# A nanobody against an antibiotic biosynthesis monooxygenase

The starting design is a nanobody that lies across helices and strands of an antibiotic biosynthesis monooxygenase from Wenzhouxiangella sp. XN24. All structures and outcomes here are computed rather than measured, and real binding may differ.

Target: MFGLLGKIIALHGKREALARVLIDGVGGMPGCLSYIVAYDLQDEDALWVTEVWENKESHEASLSVPSVQDAISEGRSLIWTFGERFETTPVGGTVSARLRKAIRKDGPGETAVPMFTPR

Starting binder: QVQLVESGGGLVRPGGSLRLSCAASGSVGSIDWMGWYRQAPGKQRELVARILYSGITAYADSVKGRFTISRDNAKNAVYLQMNSLKPEDTAVYYCNAITNFLLIEEYWGQGTQVTVSS

Predicted structure:
């Protein structure tokens, strides 16, 4: 497994739009096991992305998907700069069924992905 | 490997102009994002301007209207036109490039000194 943790600084006032683009555009890619976007509590322009992939190759392969390229290209225009970034080797963990229920609540029916669509 | 080579720094009087250049060399594909950072003594490095492969730009508020970033995608080069320079623009200016947005493979130049002084 391959993990990433990164901080992104949005253009002022654009953090919510950036979060939506990242969640909608990257979550649910083949080999993506987890994709969580969270707001930084100290900096109103900053967000954090926590990712888990089956392997580094599946993360790299997602860059070639046209719909991903389109979504990320939109997101790039909302970014001011990048903060800290860490690569990790995930060794285990669990995901609560409560998180999956929160994601499903707004859909007309059940979807397999993305699991972490914000409300 | 990617290497960034900066040029164009120097000493200039207040109100003057300089043009910084940075070219990427080595084994690279498309560079998604290029930018200029600066660091004054005792301060944190800060982004001054950045430009996407598509040509979309953004600037720090302190330089808006005075600085213009541009790029030549065929040459993998980025430029910073700095007009109406002020003493507070004095810093080491660093070129930065990201070759892969999702992997965030980041490269830095060695820096070029800009000094604005009478």
């Amino acid at each position: 497994m391959f993990g990433l943790l990164g901080k992104i600084i949005a253009l002022h006032g654009k953090r919510e739009a950036l979060a939506r683009v990242l969640i909608d555009g990257v979550g649910g890619m083949p080999g993506c096991l987890s994709y969580i976007v969270a707001y930084d509590l100290q900096d109103e322009d900053a967000l954090w992305v926590t990712e888990v992939w089956e392997n580094k190759e599946s993360h790299e392969a997602s860059l070639s998907v046209p719909s991903v390229q389109d979504a990320i290209s939109e997101g790039r225009s909302l970014i001011w700069t990048f903060g800290e970034r860490f690569e990790t080797t995930p060794v285990g963990g669990t995901v609560s069924a409560r998180l999956r229920k929160a994601i499903r609540k707004d859909g007309p029916g059940e979807t397999a992905v993305p699991m972490f669509t914000p409300r | 490997q990617v290497q960034l080579v900066e040029s164009g720094g120097g000493l200039v009087r207040p109100g003057g102009s300089l043009r910084l250049s940075c070219a990427a060399s080595g084994s690279v594909g498309s560079i998604d994002w290029m930018g200029w950072y600066r660091q004054a003594p005792g301060k944190q490095r800060e982004l001054v301007a950045r430009i996407l492969y598509s040509g979309i730009t953004a600037y720090a508020d302190s330089v808006k209207g005075r600085f213009t970033i541009s790029r030549d995608n065929a040459k993998n080069a980025v430029y910073l036109q700095m007009n109406s320079l002020k003493p507070e623009d004095t810093a080491v200016y660093y070129c930065n490039a990201i070759t892969n947005f999702l992997l965030i493979e980041e490269y830095w130049g060695q820096g070029t000194q800009v000094t604005v002084s009478s």

Numbering is sequential along each chain and follows no antibody scheme. The binder's Trp33, Tyr37, Leu47, Ala58, Ala60 and Ile98 cover the target strand from Trp80 to Phe82, while its Arg50 hydrogen-bonds to the backbone of target Ile79. Binder Asp32 and Leu52 meet the target's helical Arg76, and CDR3 spreads over target Leu63, Ile72, Phe82 and Arg85.

Each mutant is built on, and compared with, the best design so far, called the template. Substitutions are always in the binder.

## CDR2 and CDR3 along the target helices

Isoleucine in place of Tyr59, with aspartate in place of Leu102, appears inconsequential for predicted binding, and the template stays. Position 59 only grazes target Trp80 either way, and Asp102 keeps leucine's contacts with target Leu63 and Ile72. Neighbouring Leu103 loses its contact with target His59 and its backbone hydrogen bond to target Arg85, at no evident net cost.

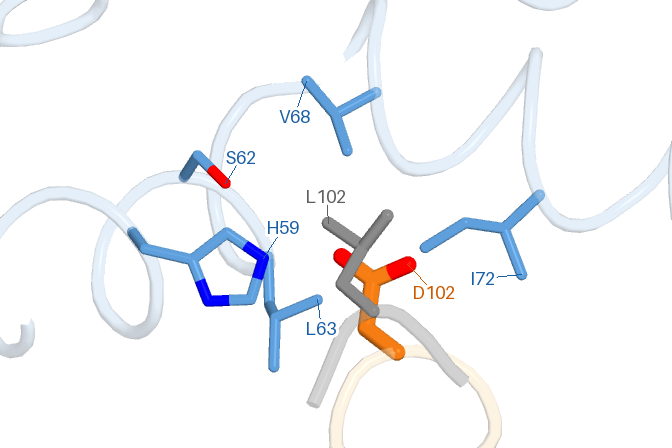
Aspartate in place of Leu102 near target Leu63 and Ile72, with the old side chain gray, the new one orange and target residues blue. Throughout, dashed lines are the polar contacts of just the one model drawn; the text follows the consensus of the predictions, so the two can differ.

Engineered into the template, threonine in place of Arg50 and tryptophan in place of Tyr59 are predicted to loosen binding. The mutant cannot be placed reliably. Threonine is probably too short to reach the backbone of target Ile79, though the tryptophan may also contribute.

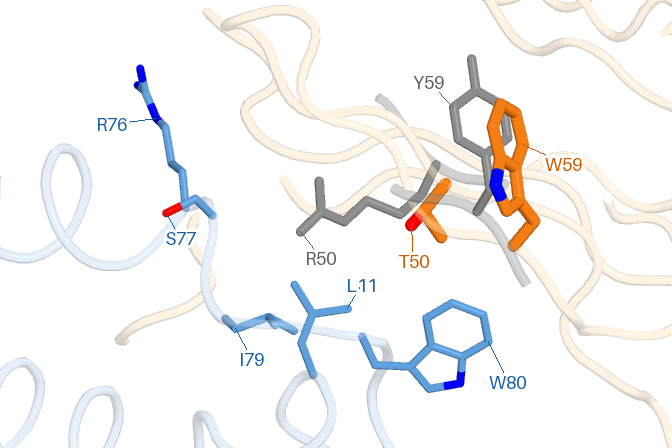
Threonine in place of Arg50 and tryptophan in place of Tyr59, near target Ile79 and Trp80.

Aspartates in place of Tyr53 and Ser54 give a predicted improvement, and this mutant becomes the template. Neither old residue has a steady target contact, whereas both aspartates form salt bridges with target Arg76, which lets go of binder Asp32. Negative charge in CDR2 seems to suit this arginine.

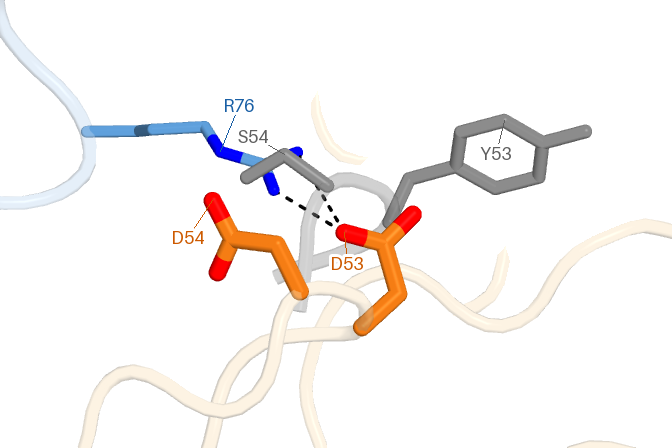
Aspartates in place of Tyr53 and Ser54, beside target Arg76.

With aspartate in place of Leu52, modelled engagement of the target is far worse than the template's. Leucine rests against target Arg76 and Ser77, and without it no dependable complex emerges. Being near an arginine does not by itself justify an acid: this position probably needs nonpolar bulk.

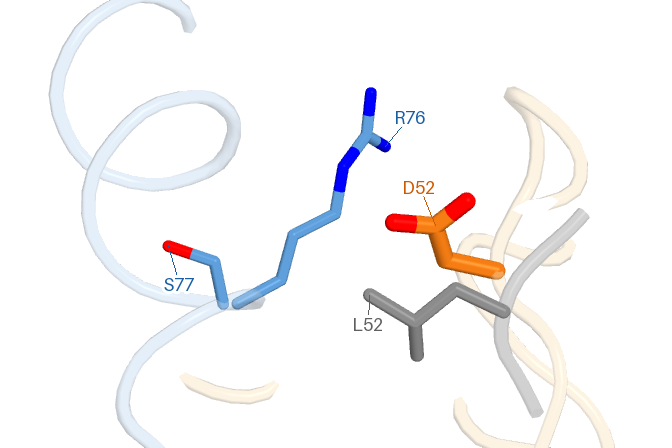
Aspartate in place of Leu52, beside target Arg76 and Ser77.

Isoleucines in place of Arg50 and Phe101 appear highly detrimental to predicted binding, leaving the binder's position uncertain. The template's Phe101 lies against target Ile72, Arg76, Ile79 and Phe82. A smaller, branched side chain may fit there poorly, but the hydrogen-bonding group of Arg50 is removed too.

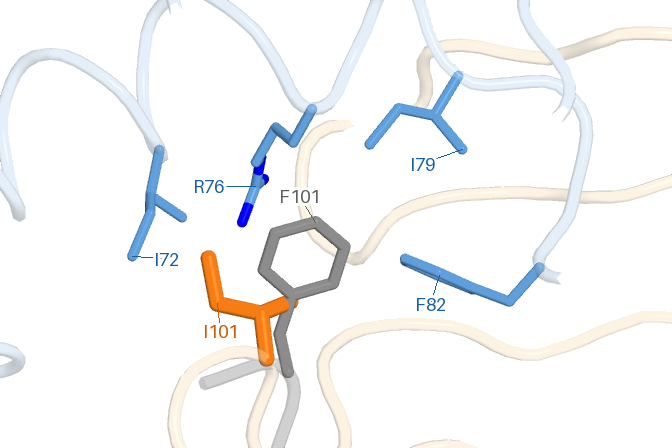
Isoleucine in place of Phe101, laid onto the template's pose near target Ile72, Arg76, Ile79 and Phe82.

Introduced together, tyrosine in place of Asp54 and isoleucine in place of Leu102 are expected to loosen binding greatly. No clear arrangement is found. Tyrosine cannot keep the salt bridge to target Arg76, and isoleucine's different branching may disturb packing against target Leu63 and Ile72.

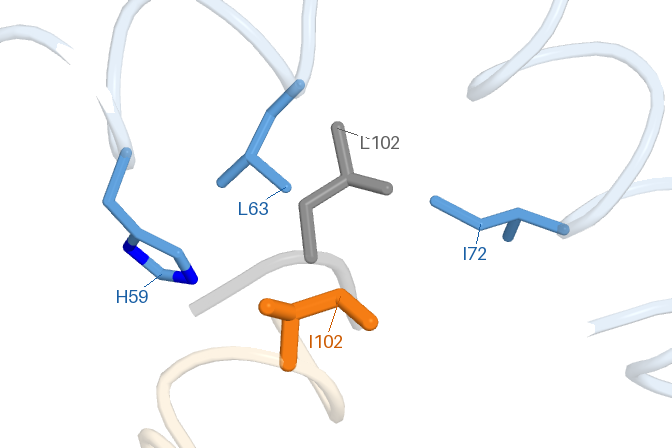
Isoleucine in place of Leu102, laid onto the template's pose near target His59, Leu63 and Ile72.

Aspartate in place of Leu103 is a computed improvement on the template and is carried forward. Leucine presses against target Leu63, which aspartate hardly reaches, so the contacts do not explain the gain. The site may simply suit a polar side chain.

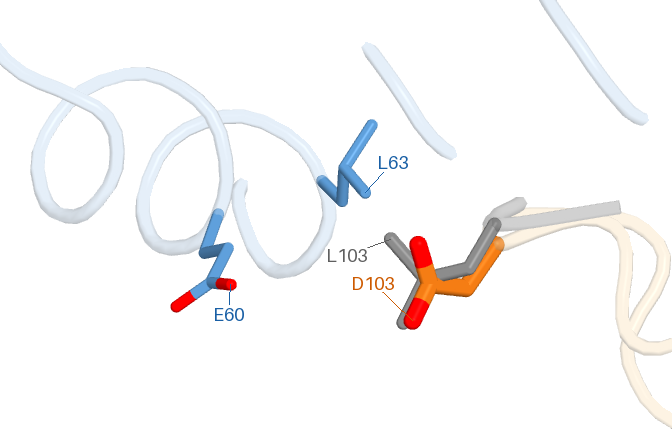
Aspartate in place of Leu103, near target Glu60 and Leu63.

## Around target Arg76 and Trp80

With tryptophans in place of Asp53 and Ala58, predicted engagement is far worse, and the binder has no trustworthy placement. The first substitution removes a charge paired with target Arg76. The second puts a large ring where a methyl group meets target Trp80, which may crowd the interface.

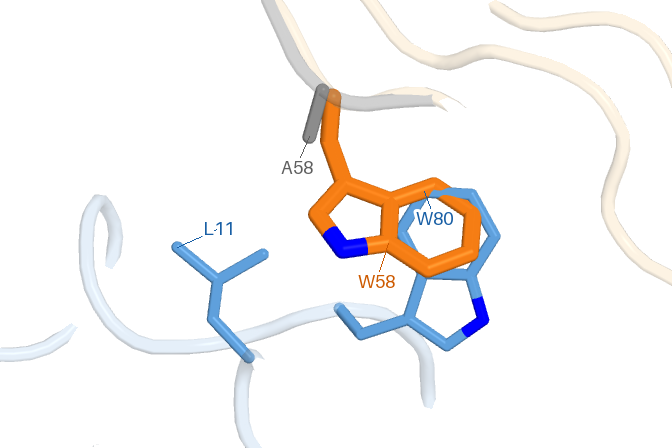
Tryptophan in place of Ala58, laid onto the template's pose near target Leu11 and Trp80.

Tryptophan in place of Leu52 appears neutral for modelled binding, so leucine stays. The ring contacts target Arg76, Ile79 and Phe82 and hydrogen-bonds to the Arg76 backbone, as binder Arg50 now does too. Packing against target Ser77 is lost, and binder Phe101 leaves target Arg76. The position evidently accepts a larger hydrophobic residue without profiting from it.

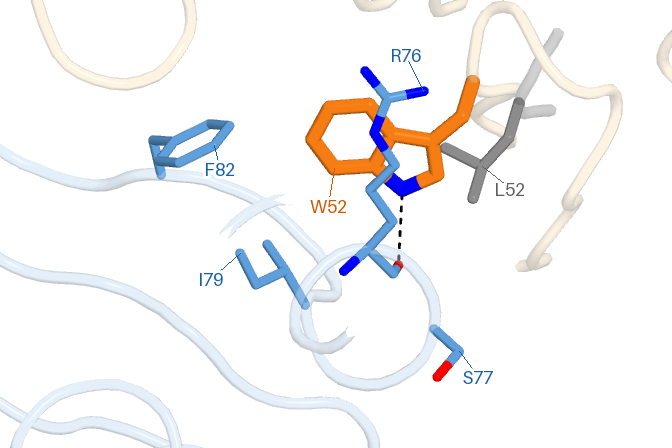
Tryptophan in place of Leu52, among target Arg76, Ser77, Ile79 and Phe82.

Engineered into the template, methionine in place of Tyr59 preserves predicted binding and is not adopted. Both side chains merely brush target Trp80, which probably explains the indifference.

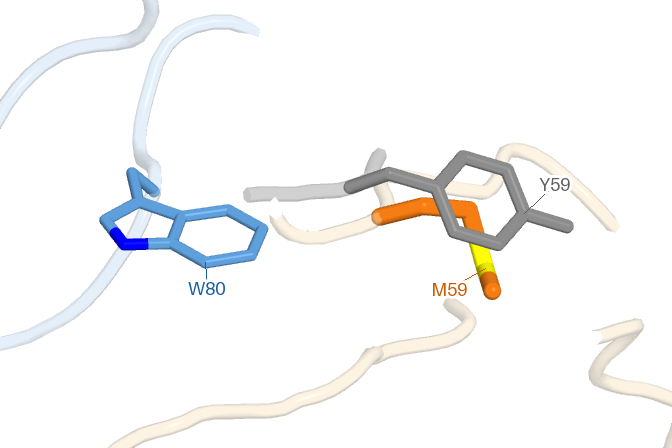
Methionine in place of Tyr59, near target Trp80.

Aspartate in place of Trp33, serine in place of Asp54 and tryptophan in place of Tyr59 amount to a large predicted regression, with no reliable complex. The template's Trp33 spans target Ile79 through Phe82, a largely nonpolar stretch that should suit a small acid poorly. Asp54's pairing with target Arg76 also goes, so the blame cannot be apportioned.

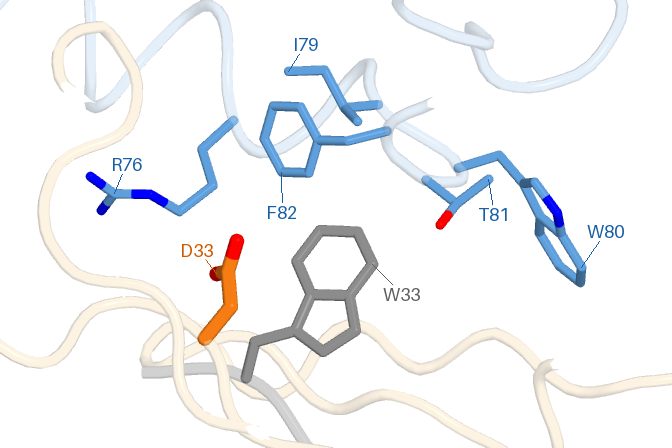
Aspartate in place of Trp33, near target Ile79, Trp80, Thr81 and Phe82.

With phenylalanine in place of Arg50 and glutamine in place of Asp53, the target is expected to be engaged far less well. The geometry is unresolved, but phenylalanine cannot donate a hydrogen bond to the backbone of target Ile79, and glutamine offers target Arg76 no charge.

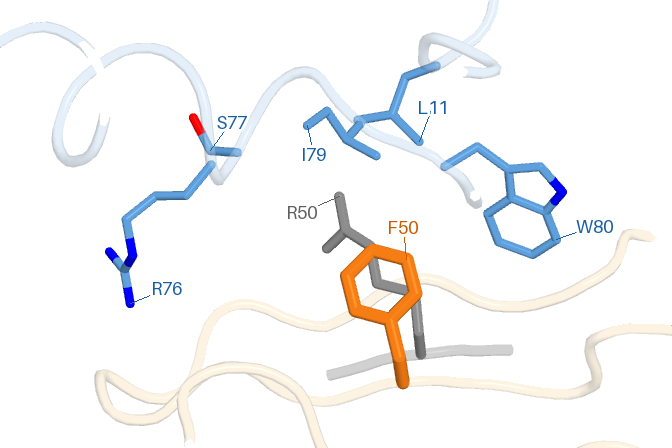
Phenylalanine in place of Arg50, near target Ser77, Ile79 and Trp80.

Serine in place of Asp53, with methionine in place of Phe101, appears beneficial to predicted binding, and both enter the template. Serine scarcely meets target Arg76, but binder Asp32 regains its salt bridge there, perhaps compensating. Methionine keeps the contact with target Ile72 while giving up target Arg76 and Phe82. These contacts offer no clear reason for the gain.

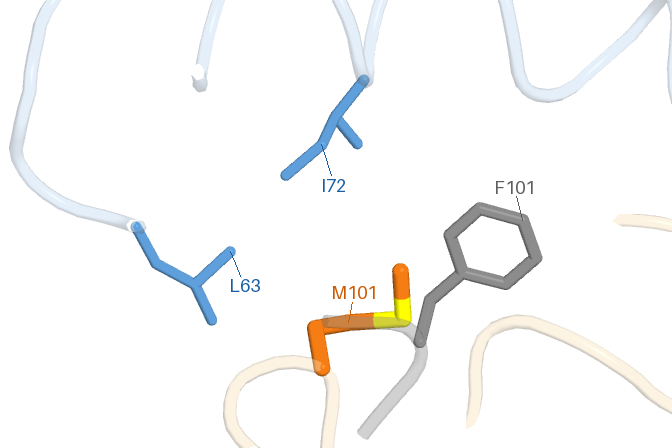
Methionine in place of Phe101 near target Leu63 and Ile72, with the old binder laid onto the new pose.

Built into this template, glycine in place of Ser53 leaves computed binding about the same, and serine is retained. Neither residue has much contact with target Arg76, so there is probably little to lose. Binder Arg50 gains contact with target Trp80, to no evident advantage.

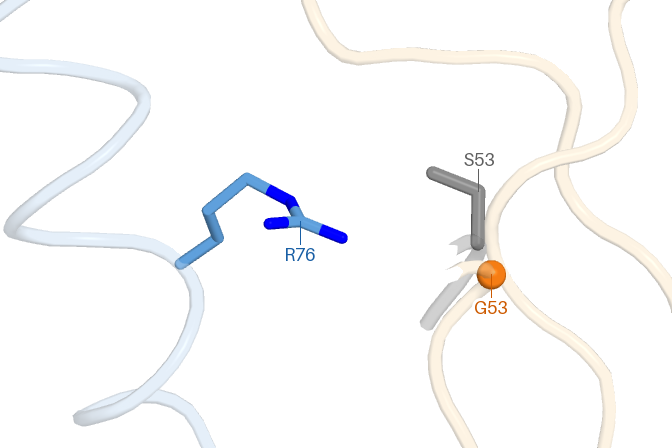
Glycine in place of Ser53, near target Arg76.

## CDR3 and the surface around target Phe82

Arginines in place of Asp103 and Glu106 bring a predicted improvement and are both kept. Whereas Asp103 only skims target His59 and Arg85, Arg103 forms a salt bridge with target Glu60 and lies along target Leu63. Position 106, previously without a steady partner, now hydrogen-bonds to target Thr81 and the backbone of target Phe82.

Elsewhere, binder Trp33 gains a hydrogen bond to the backbone of target Trp80, binder Arg50 settles against that residue, and binder Ile56 leaves target Ser77. Arginine's reach plausibly helps at both sites, though neither is tested alone.

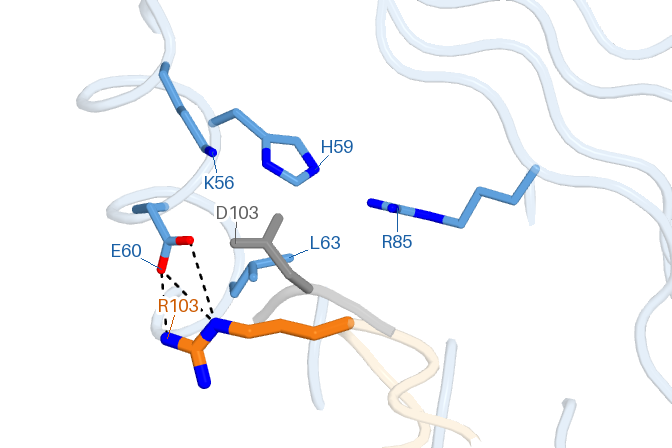
Arginine in place of Asp103, near target His59, Glu60, Leu63 and Arg85.

With aspartate in place of Ser53, methionine in place of Tyr59 and valine in place of Ile104, modelled engagement is better, giving a new template. Asp53 restores its salt bridge to target Arg76, which binder Met101 now also contacts. Val104 keeps isoleucine's contacts with target Phe82 and Arg85, and position 59 remains marginal to target Trp80. The salt bridge is a plausible contributor, but its effect is not isolated.

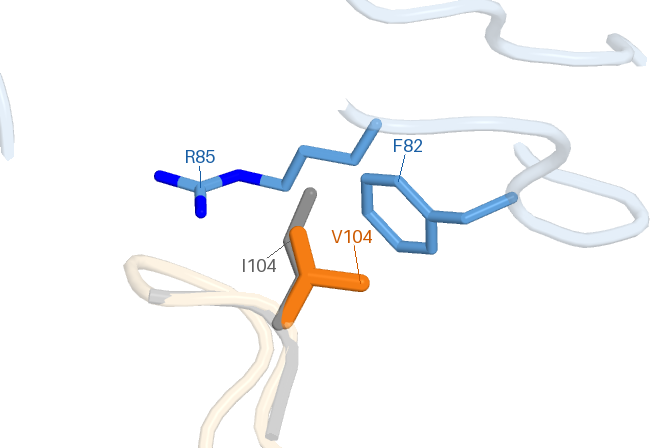
Valine in place of Ile104, beside target Phe82 and Arg85.

Valine in place of Trp33, with glutamine in place of Arg50, appears severely detrimental to predicted binding and yields no credible placement. In the template, Trp33 hydrogen-bonds to the target backbone at Trp80, and Arg50 does so at Ser77 and Ile79. Valine has no side-chain donor, and glutamine probably falls short.

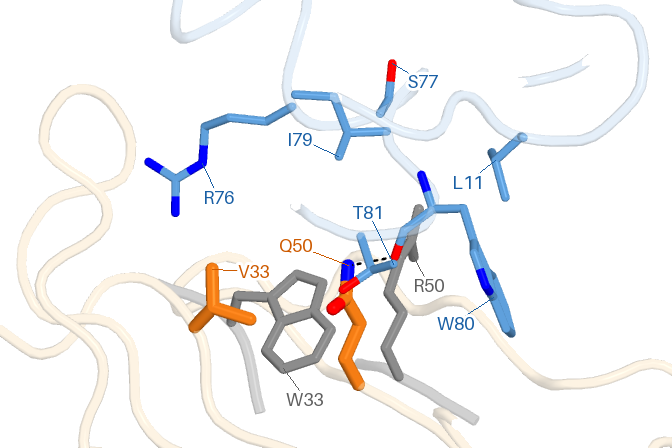
Valine in place of Trp33 and glutamine in place of Arg50, near target Ser77, Ile79, Trp80 and Thr81.

Engineered into the template, valine in place of Met101 and tyrosine in place of Arg106 are predicted to loosen binding sharply. Both new residues touch target Phe82, but valine loses target Arg76 and Ile79, and tyrosine makes none of arginine's hydrogen bonds. Binder Trp33 trades its hydrogen bond for packing against target Ile79 and Phe82, and binder Arg50 leaves target Trp80. Nonpolar contact around Phe82 apparently cannot replace what is lost.

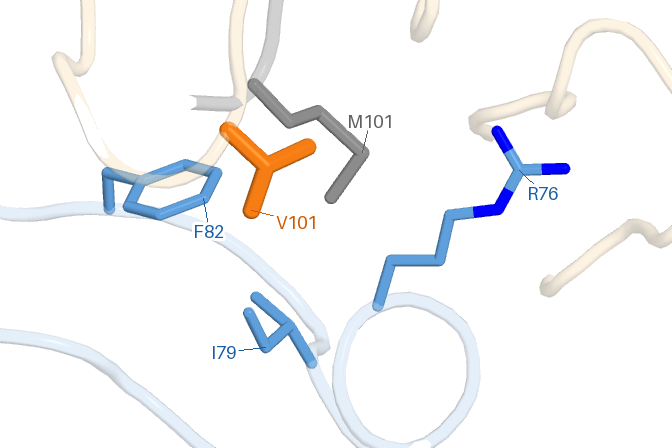
Valine in place of Met101, near target Arg76, Ile79 and Phe82.

## The whole interface

The best design overall is the standing template, which is predicted to bind far better than the start. It differs by Asp53, Asp54, Met59, Met101, Arg103, Val104 and Arg106.

Final binder: QVQLVESGGGLVRPGGSLRLSCAASGSVGSIDWMGWYRQAPGKQRELVARILDDGITAMADSVKGRFTISRDNAKNAVYLQMNSLKPEDTAVYYCNAITNMLRVERYWGQGTQVTVSS

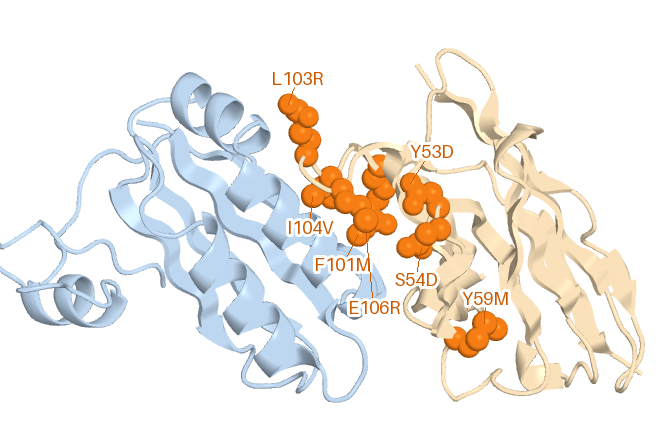
The final complex, with the target pale blue, the binder pale orange and side chains that differ from the start as orange spheres.

The predictions favor a binder that covers the target from Ser77 to Phe82 and offers hydrogen bonds to its backbone. Binder Trp33, Arg50 and Arg106 supply these, supported by Tyr37, Leu47, Ile98 and small alanines at 58 and 60. Every mutant that replaces Trp33, Arg50 or Arg106 fares worse, although each carries another substitution as well.

Around target Arg76, they favor acidic residues at binder positions 53 and 54 beside a hydrophobic residue at 52. Asp53 can give way to a small residue, perhaps because Asp32 steps in. Asp54 has no steady salt bridge in the final model, yet the combinations that remove it fare badly. In CDR3, the preference is for methionine or phenylalanine at 101, a modest hydrophobic residue at 104, and a charged one at 103, where arginine reaches target Glu60. Position 59 seems to matter little.

The clearest thing to avoid is an acid at binder position 52. With less certainty, the predictions also argue against bulk at 58, short branched residues at 101, and giving up hydrogen bonds to the target backbone.